User: The target is a putative anti-sigma factor antagonist from Brachyspira: MAIEFNDAYISIVPEANLCSSEEIYRFANESEEAASIRMPIVILDLKNTKEINSAGIAKILKLYKNLQALKIKLYMMNLNADVEPILKNLLLTYLITKIESVKDLDL

The starting binder is this nanobody: EVQLLESGGGEVQPGGSLRLSCAASGFTVGGRIMSWYRQAPGKQREWVSIIFPYGYTNYAESVKGRFTISRDNAKNTLYLQMSSLRAEDTAVYYCARPNPGGKLWSDPSEYGYWGQGTLVTVKP

Modelled complex:
């Protein structure tokens, strides 16, 4: 239950951290499914993710590249206080736009 | 006002085929996520198939390879082509449109718009 949908976008909502091999494998599979649906907007909602390691970051970058190739816009939201500085220091917040609400997308 | 009207149900022998239609008004089918559900006598409503605006489709395991969801945007109509029908496919079939922000396409509570249903009976 890690993918949410509506008529305008689809959300990937990881249910755990992005650290263990199992967590990262599940996220990669969910990311591939989300891309196959071909909605014009994908939101990565990290509300349940309190930790992320380099392997998890690599999978977020892979998701970004895949969606960019399909001309699908990727956003992220609900970055936890422990996760956001990590992504900001790696400049991912410049690559993947952070939003506060889906209403920011003017849909 | 959003309205959905199913048609095409009827009696069929095992192994037969039927095509169900869902005529929509008040919105454009091609721009929406749409599903088919069914409800057998005495059972809960169960998800059958879904189609997304850009062509992704998915099916319940029990109907994979036998049913095909499609739509015709010019006629504003959703279809379910059913083949290799079995006795357990006997049900009232409904088309449905989800509420905005749905979470799980196989949960009927995520759908706010339903048709009246069309009965499919597969003879024993």

Where do they meet?

Expert: The site spans the target's strand residues Glu4 and Phe5, loop residues Asn6 and Asp7, and the stretch from helical Ile37 to Pro40. Every structure and binding outcome here is a prediction, with no measurement behind it. Numbering runs sequentially along each chain, without an antibody scheme.

In the binder's CDR1, Arg32 forms a salt bridge with Asp7, while Ile33 lies against Phe5 and Asn6 and hydrogen-bonds to Asp7 through its backbone. In CDR2, Phe52 meets Phe5 and Ile37, Pro53 meets Met39, Tyr54 covers Arg38 to Pro40, and Tyr56 rests on Ile37. In CDR3, Pro98 and Trp105 contact Phe5, Gly102 hydrogen-bonds to its backbone, and Lys103 lies against Glu4. Each step mutates the best design so far, called the template.

User: What happens with Tyr54→Leu and Lys103→Met?

Expert: The pair scores below the starting design, which remains the template. Tyr54 offers a broad ring to the target's Arg38, Met39 and Pro40, and Lys103 puts a positive charge near Glu4. Both replacements are nonpolar, but the variant cannot be placed reliably, so its contacts are unknown.

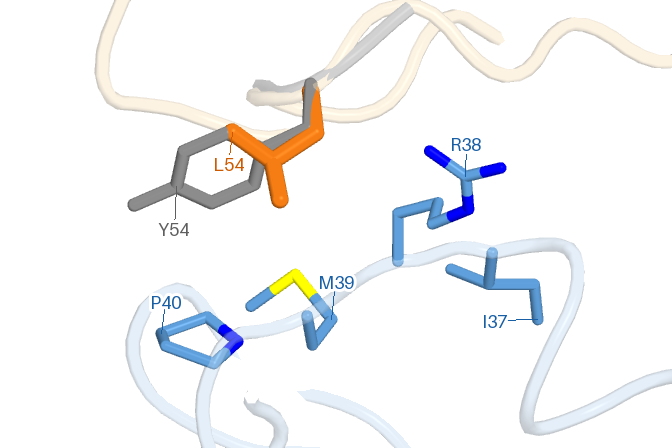
Tyr54→Leu is overlaid on the earlier pose near target Ile37 to Pro40, with the old side chain gray, the new one orange and target residues blue. Dashes in these pictures mark polar contacts in a single prediction; the text follows the consensus of the predictions, so the two can differ.

User: And Tyr54→Ser with Gly102→Ala?

Expert: Predicted affinity is higher, and this becomes the template. Ser54 trades the ring's broad coverage for a hydrogen bond to the target's Ile37 backbone, still touching Arg38. Ala102 keeps the backbone bond to Phe5 and adds packing against it. The binder's Phe52 also gains contact with Met39, and Pro53 with Asp7. The loops may fit more closely, though neither mutation can be credited alone.

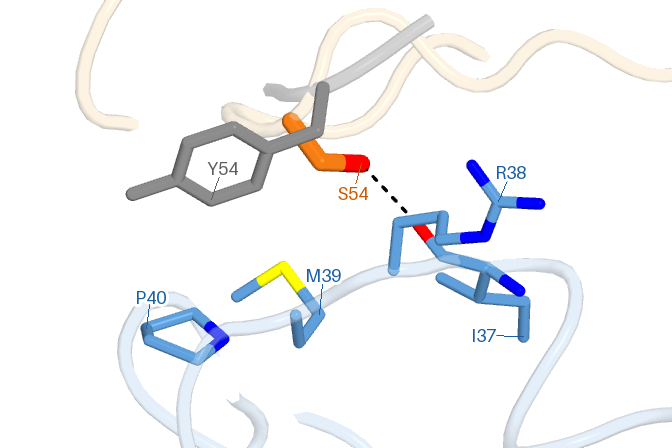
Tyr54→Ser is shown with target Ile37, Arg38, Met39 and Pro40.

User: What about Asn99→Arg and Glu110→Tyr in CDR3?

Expert: This variant outperforms the template in silico, and both mutations carry forward. Neither position holds a steady target contact before or after, although the binder's Ser54 gains contact with Met39. The loop becomes more positive, but the contacts do not clearly explain the gain.

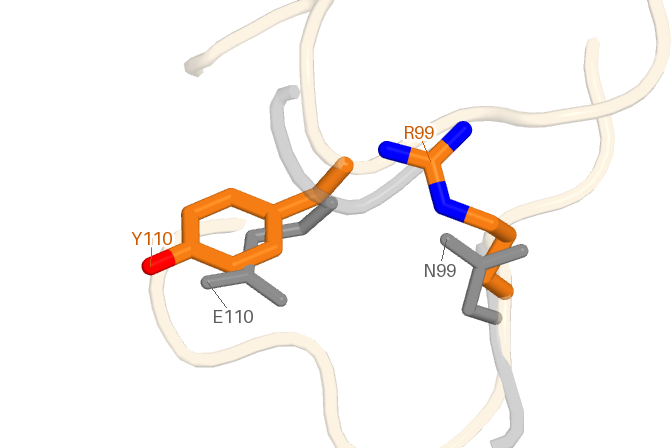
Asn99→Arg and Glu110→Tyr are shown, with no target residue close enough to draw.

User: How do Ala102→Lys and Lys103→Tyr fare?

Expert: They score far below the template and are dropped. Ala102 bonds to the backbone of the target's Phe5, with Lys103 beside Glu4, whereas the variant has no dependable pose. A long chain at 102 may crowd the strand, or the charge at 103 may be missed.

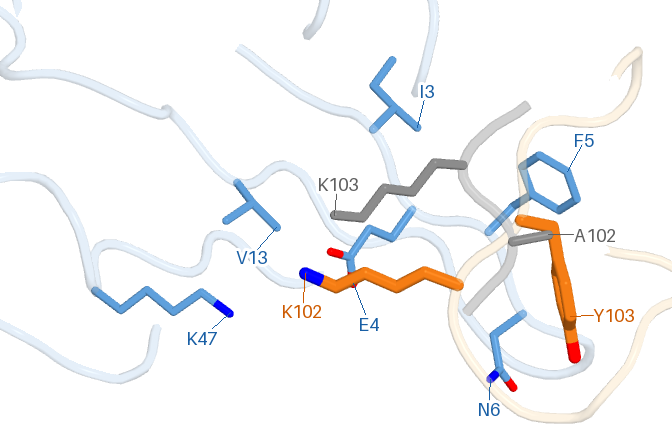
Ala102→Lys and Lys103→Tyr are overlaid on the earlier pose near target Ile3 to Asn6.

User: What do Gly31→Arg in CDR1 and Ser54→Ala do?

Expert: They are predicted to impair binding severely, so the template stays. Gly31 only grazes the target's Asp7, while Ser54 bonds to the Ile37 backbone and touches Met39. The new contacts are uncertain, but alanine lacks a hydroxyl for that bond, which is one plausible cost.

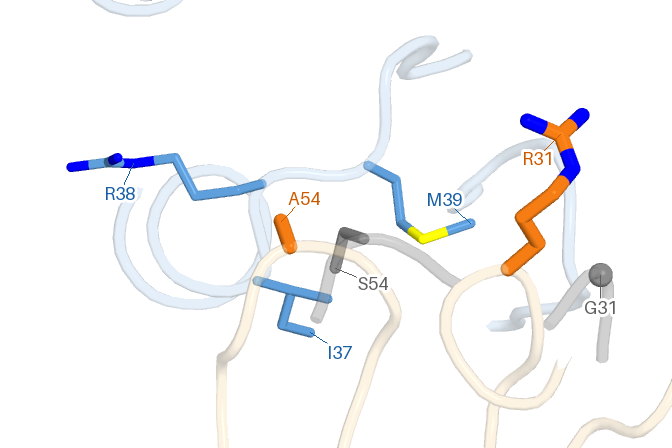
Ser54→Ala and Gly31→Arg appear with target Ile37, Arg38 and Met39.

User: And Ser54→Met with Ala102→Ser?

Expert: This pair is far inferior by the score and is set aside. No trustworthy pose emerges. Methionine cannot reproduce serine's bond to the target's Ile37, and serine at 102 brings a polar group beside Phe5. Either could be responsible.

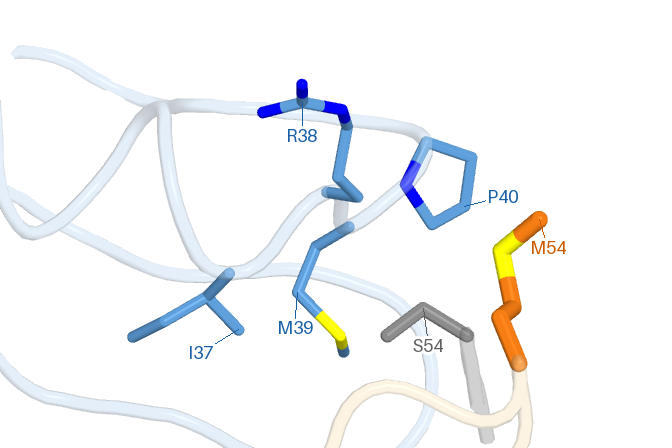
Ser54→Met is shown beside target Ile37 to Pro40.

User: What comes of Gly31→Lys and Leu104→Phe?

Expert: Predicted affinity is essentially unchanged, and the template is retained. Lys31 brushes the target's Asp7 as glycine does, without forming a salt bridge. In CDR3, Leu104 has only a glancing contact with Phe5, and Phe104 has no steady partner. Neither larger side chain appears to add useful contact.

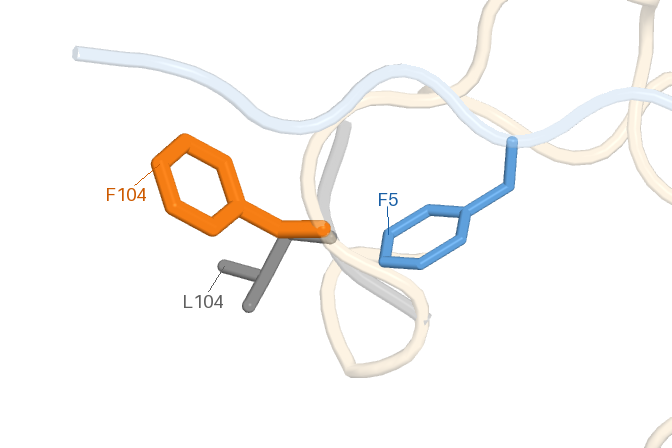
Leu104→Phe is shown with target Phe5.

User: How about Ile33→Trp and Ser54→Asp?

Expert: The variant underperforms badly in silico and is discarded. Ile33 fits against the target's Phe5 and Asn6, where tryptophan may be too large. Aspartate, unlike Ser54, normally cannot donate a hydrogen bond, so it may suit the Ile37 backbone poorly. Both ideas are inferences, as the variant's placement is unresolved.

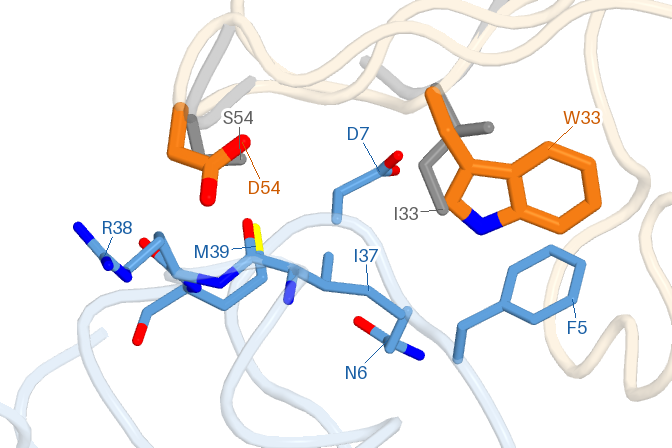
Ile33→Trp and Ser54→Asp are overlaid on the earlier pose with target Phe5 to Asp7 and Ile37 to Met39.

User: What does Lys103→Phe do alone?

Expert: Predicted affinity is much lower, so lysine stays. Its contact with the target's Glu4 gives way to a complex with no reliable arrangement. This step isolates position 103 and suggests that a flexible, positive chain suits the acidic neighbour better than a rigid, nonpolar ring, even though no salt bridge is modelled there.

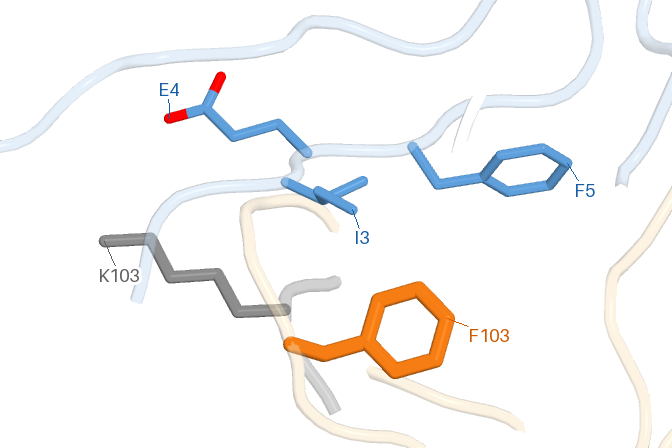
Lys103→Phe appears with target Ile3, Glu4 and Phe5.

User: And Arg32→Tyr with Ala102→Thr?

Expert: Together they score far below the template and are not kept. Tyrosine cannot replace Arg32's salt bridge with the target's Asp7, and branched threonine may hinder the backbone pairing of 102 with Phe5. The prediction offers no credible pose in which to check either idea.

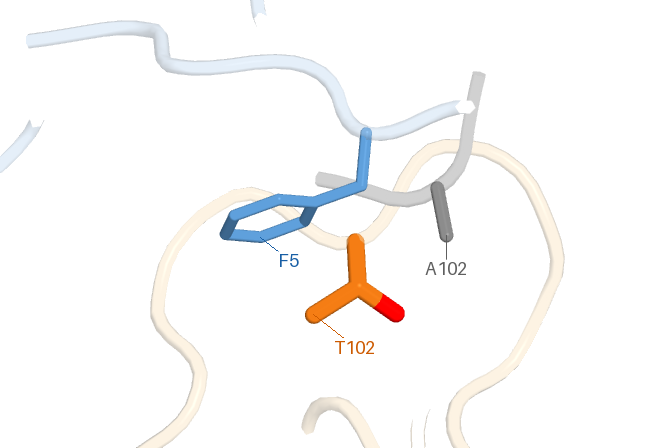
Ala102→Thr is shown beside target Phe5.

User: What about Leu104→Ser by itself?

Expert: It is predicted to improve binding and joins the template. Leucine skims the target's Phe5, and serine lightly touches both Met1 and Phe5. The gain belongs to this mutation, but such faint contacts hardly explain it. Since phenylalanine brings no evident benefit here, a small polar residue may simply suit a position with little to bury against.

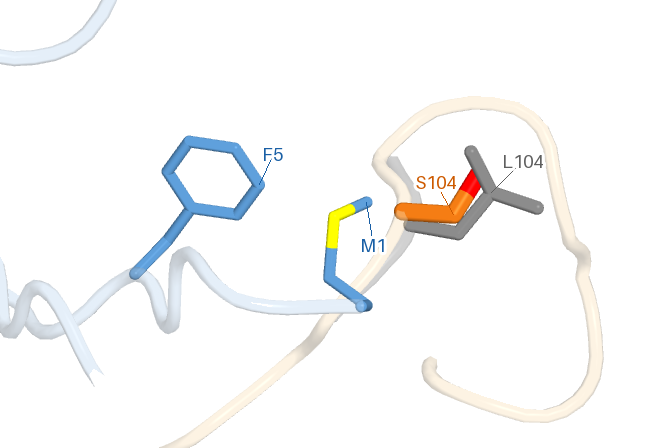
Leu104→Ser appears with target Met1 and Phe5.

User: What follows from Lys103→Tyr and Trp105→Lys?

Expert: The result is far inferior by the score, and the template stands. Position 103 moves from the target's Glu4 to Phe5, while 105 leaves Phe5 and only grazes Glu33. The binder's Ala102 gains contact with Glu4 but loses its backbone bond to Phe5. Gly101, whose backbone bonds to Phe5 and Asn6 in the template, loses those bonds too. CDR3 seems to slip out of register with the target strand.

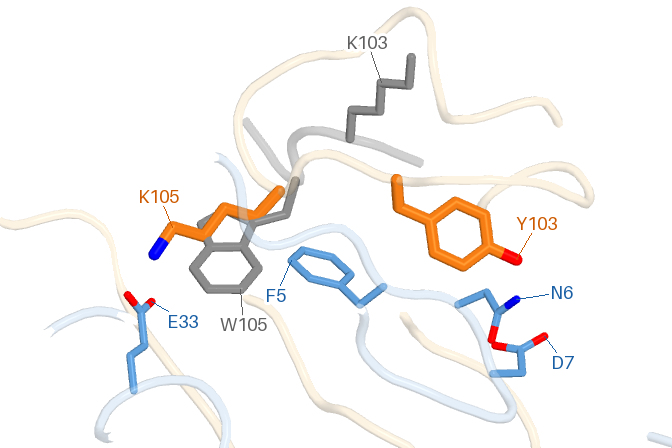
Lys103→Tyr and Trp105→Lys are shown with the old binder overlaid on the new pose, near target Phe5, Asn6, Asp7 and Glu33.

User: How do Gly31→Ala and Pro98→Leu fare?

Expert: They score far above the template, and both carry forward. Ala31 keeps the same faint contact with the target's Asp7. Pro98 has no steady contact by this stage, and Leu98 just reaches Phe5. That is little change for so large a gain. Alanine may steady CDR1, or removing proline may let CDR3 settle, but this step cannot separate the two.

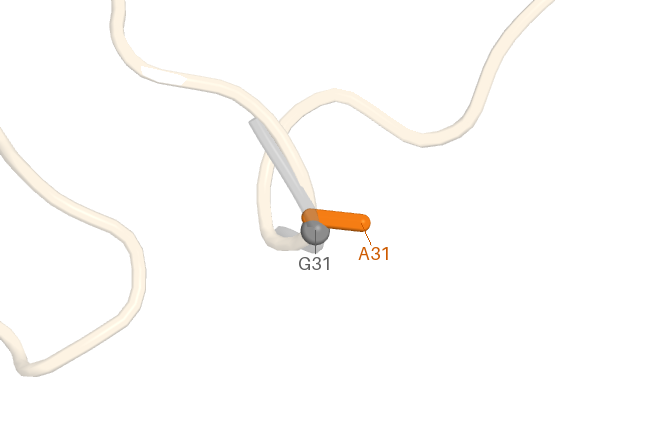
Gly31→Ala is shown, with no target residue near enough to draw.

User: And Arg32→Asn with Ala102→Met?

Expert: Predicted affinity is far lower, so neither is adopted. Short, neutral Asn32 only brushes the target's Asp7, and the salt bridge is gone. Met102 preserves the backbone bond to Phe5. The lost charge pair is the more visible explanation, although methionine's bulk may contribute.

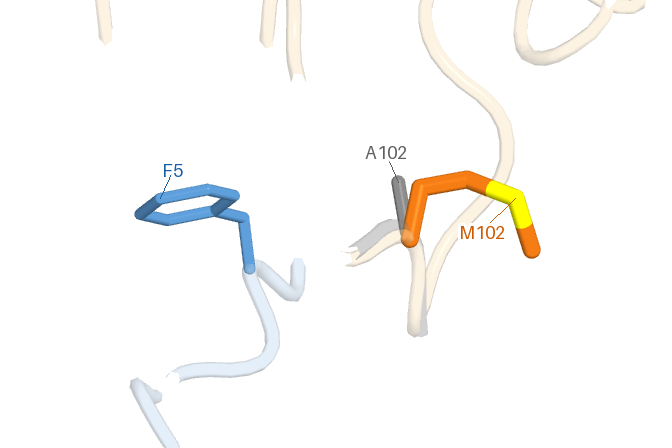
Ala102→Met is shown beside target Phe5.

User: What if Arg32→Asn comes with Phe52→Ile?

Expert: That variant also underperforms heavily in silico and is dropped. Besides removing the charge that pairs with the target's Asp7, it removes a ring spanning Phe5, Ile37 and Met39. Isoleucine may be too short to bridge that hydrophobic patch, though the variant's own contacts cannot be established.

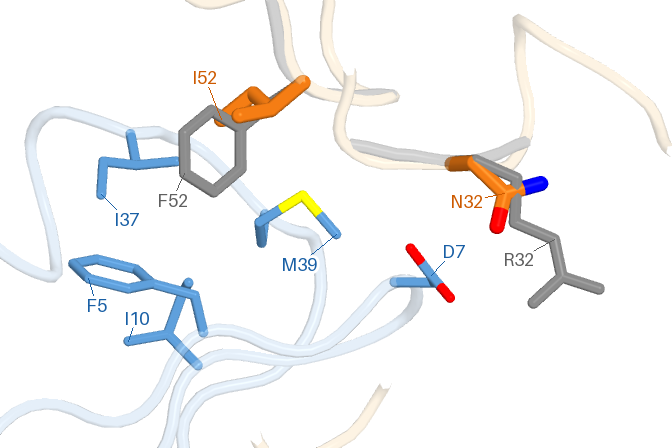
Phe52→Ile and Arg32→Asn are overlaid on the earlier pose with target Phe5, Asp7, Ile10, Ile37 and Met39.

User: What happens with Ile33→Tyr and Gly101→Lys?

Expert: They are predicted to impair binding greatly, leaving the template as it is. Ile33 sits against the target's Phe5, Asn6 and Asp7, and Gly101 bonds through its backbone to Phe5 and Asn6. The variant finds no convincing placement, perhaps because both mutations add bulk where the chains approach closely.

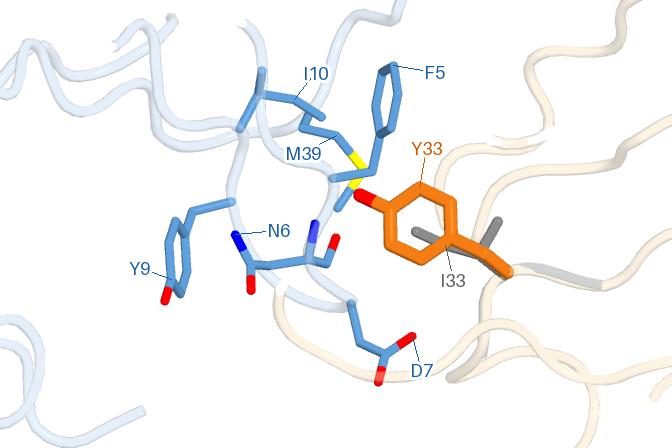
Ile33→Tyr is overlaid on the earlier pose near target Phe5 to Asp7, Tyr9, Ile10 and Met39.

User: How about Tyr56→Glu and Gly101→Glu?

Expert: This pair scores far below the template and is rejected. Tyr56 rests on the target's helix at Ser36 and Ile37, and Gly101 pairs with the strand, but the variant's pose is undetermined. Glutamate could be a poor substitute for the ring at 56, while at 101 it adds bulk and negative charge near Glu4.

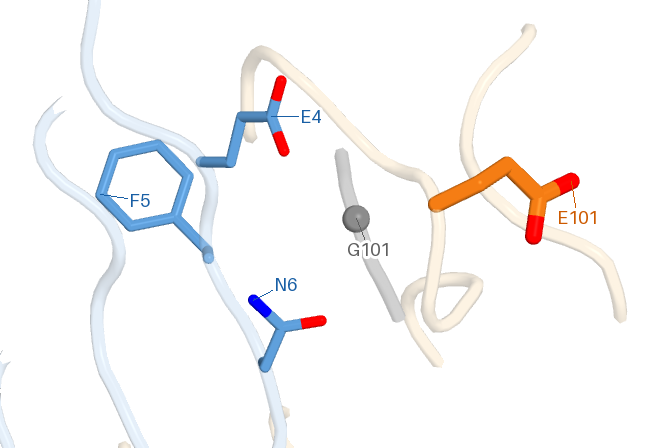
Gly101→Glu is overlaid on the earlier pose with target Glu4, Phe5 and Asn6.

User: And Ile33→Arg alone?

Expert: It is far inferior by the score, so isoleucine stays. Ile33 nestles against the target's Phe5 to Asp7, whereas the arginine variant has no well-defined pose, despite the nearby negative charge. The position appears to need a compact hydrophobic residue, which also fits the paired steps involving tryptophan and tyrosine.

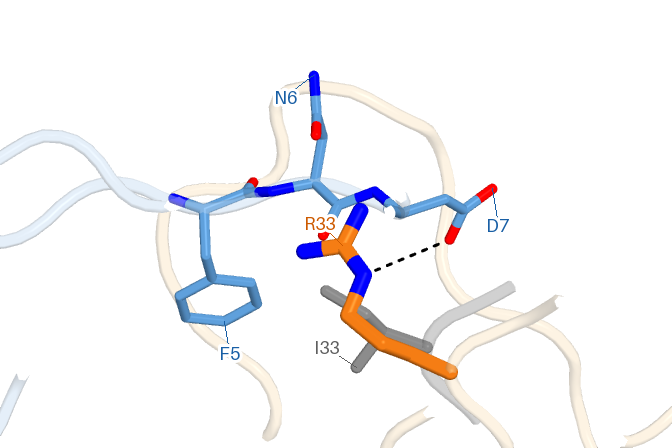
Ile33→Arg appears with target Phe5, Asn6 and Asp7.

User: Which design is best overall?

Expert: The template carrying Gly31→Ala, Tyr54→Ser, Pro98→Leu, Asn99→Arg, Gly102→Ala, Leu104→Ser and Glu110→Tyr scores far above the start, and its interface is predicted with confidence.

Its sequence is: EVQLLESGGGEVQPGGSLRLSCAASGFTVGARIMSWYRQAPGKQREWVSIIFPSGYTNYAESVKGRFTISRDNAKNTLYLQMSSLRAEDTAVYYCARLRPGAKSWSDPSYYGYWGQGTLVTVKP

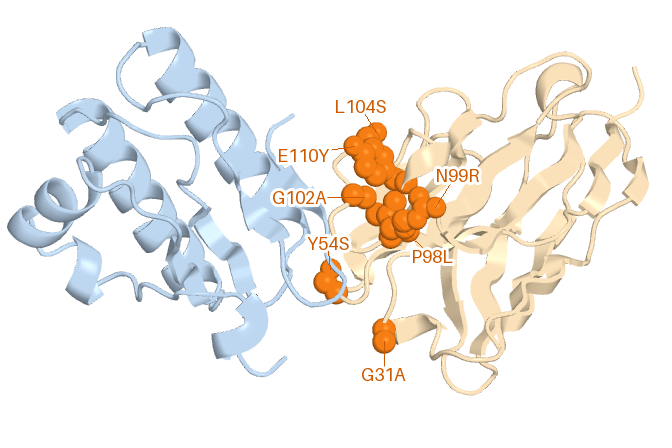
The whole final complex shows the target in pale blue and the binder in pale orange, with side chains that differ from the start as orange spheres.

User: What does this target want from a binder?

Expert: The predictions favor hydrophobic cover around the target's Phe5, supplied by compact Ile33 and aromatic Phe52 and Trp105. The binder's Phe52, Pro53 and Tyr56 extend that cover toward Ile37 and Met39. Small Gly101 and Ala102 pair with the target strand's backbone, and Ser54 offers a hydroxyl to the Ile37 backbone. Positive side chains face the target's acids, with Arg32 at Asp7 and Lys103 at Glu4.

They disfavor arginine at 33 and phenylalanine at 103 most directly. Paired mutations also caution against rings at 33, larger residues at 101 or 102, and giving up Arg32, Ser54 or the aromatics at 52, 56 and 105. Room for predicted gains lies largely at the margins, at binder positions 31, 98, 99, 104 and 110, where side chains can change while the central contacts stay in place.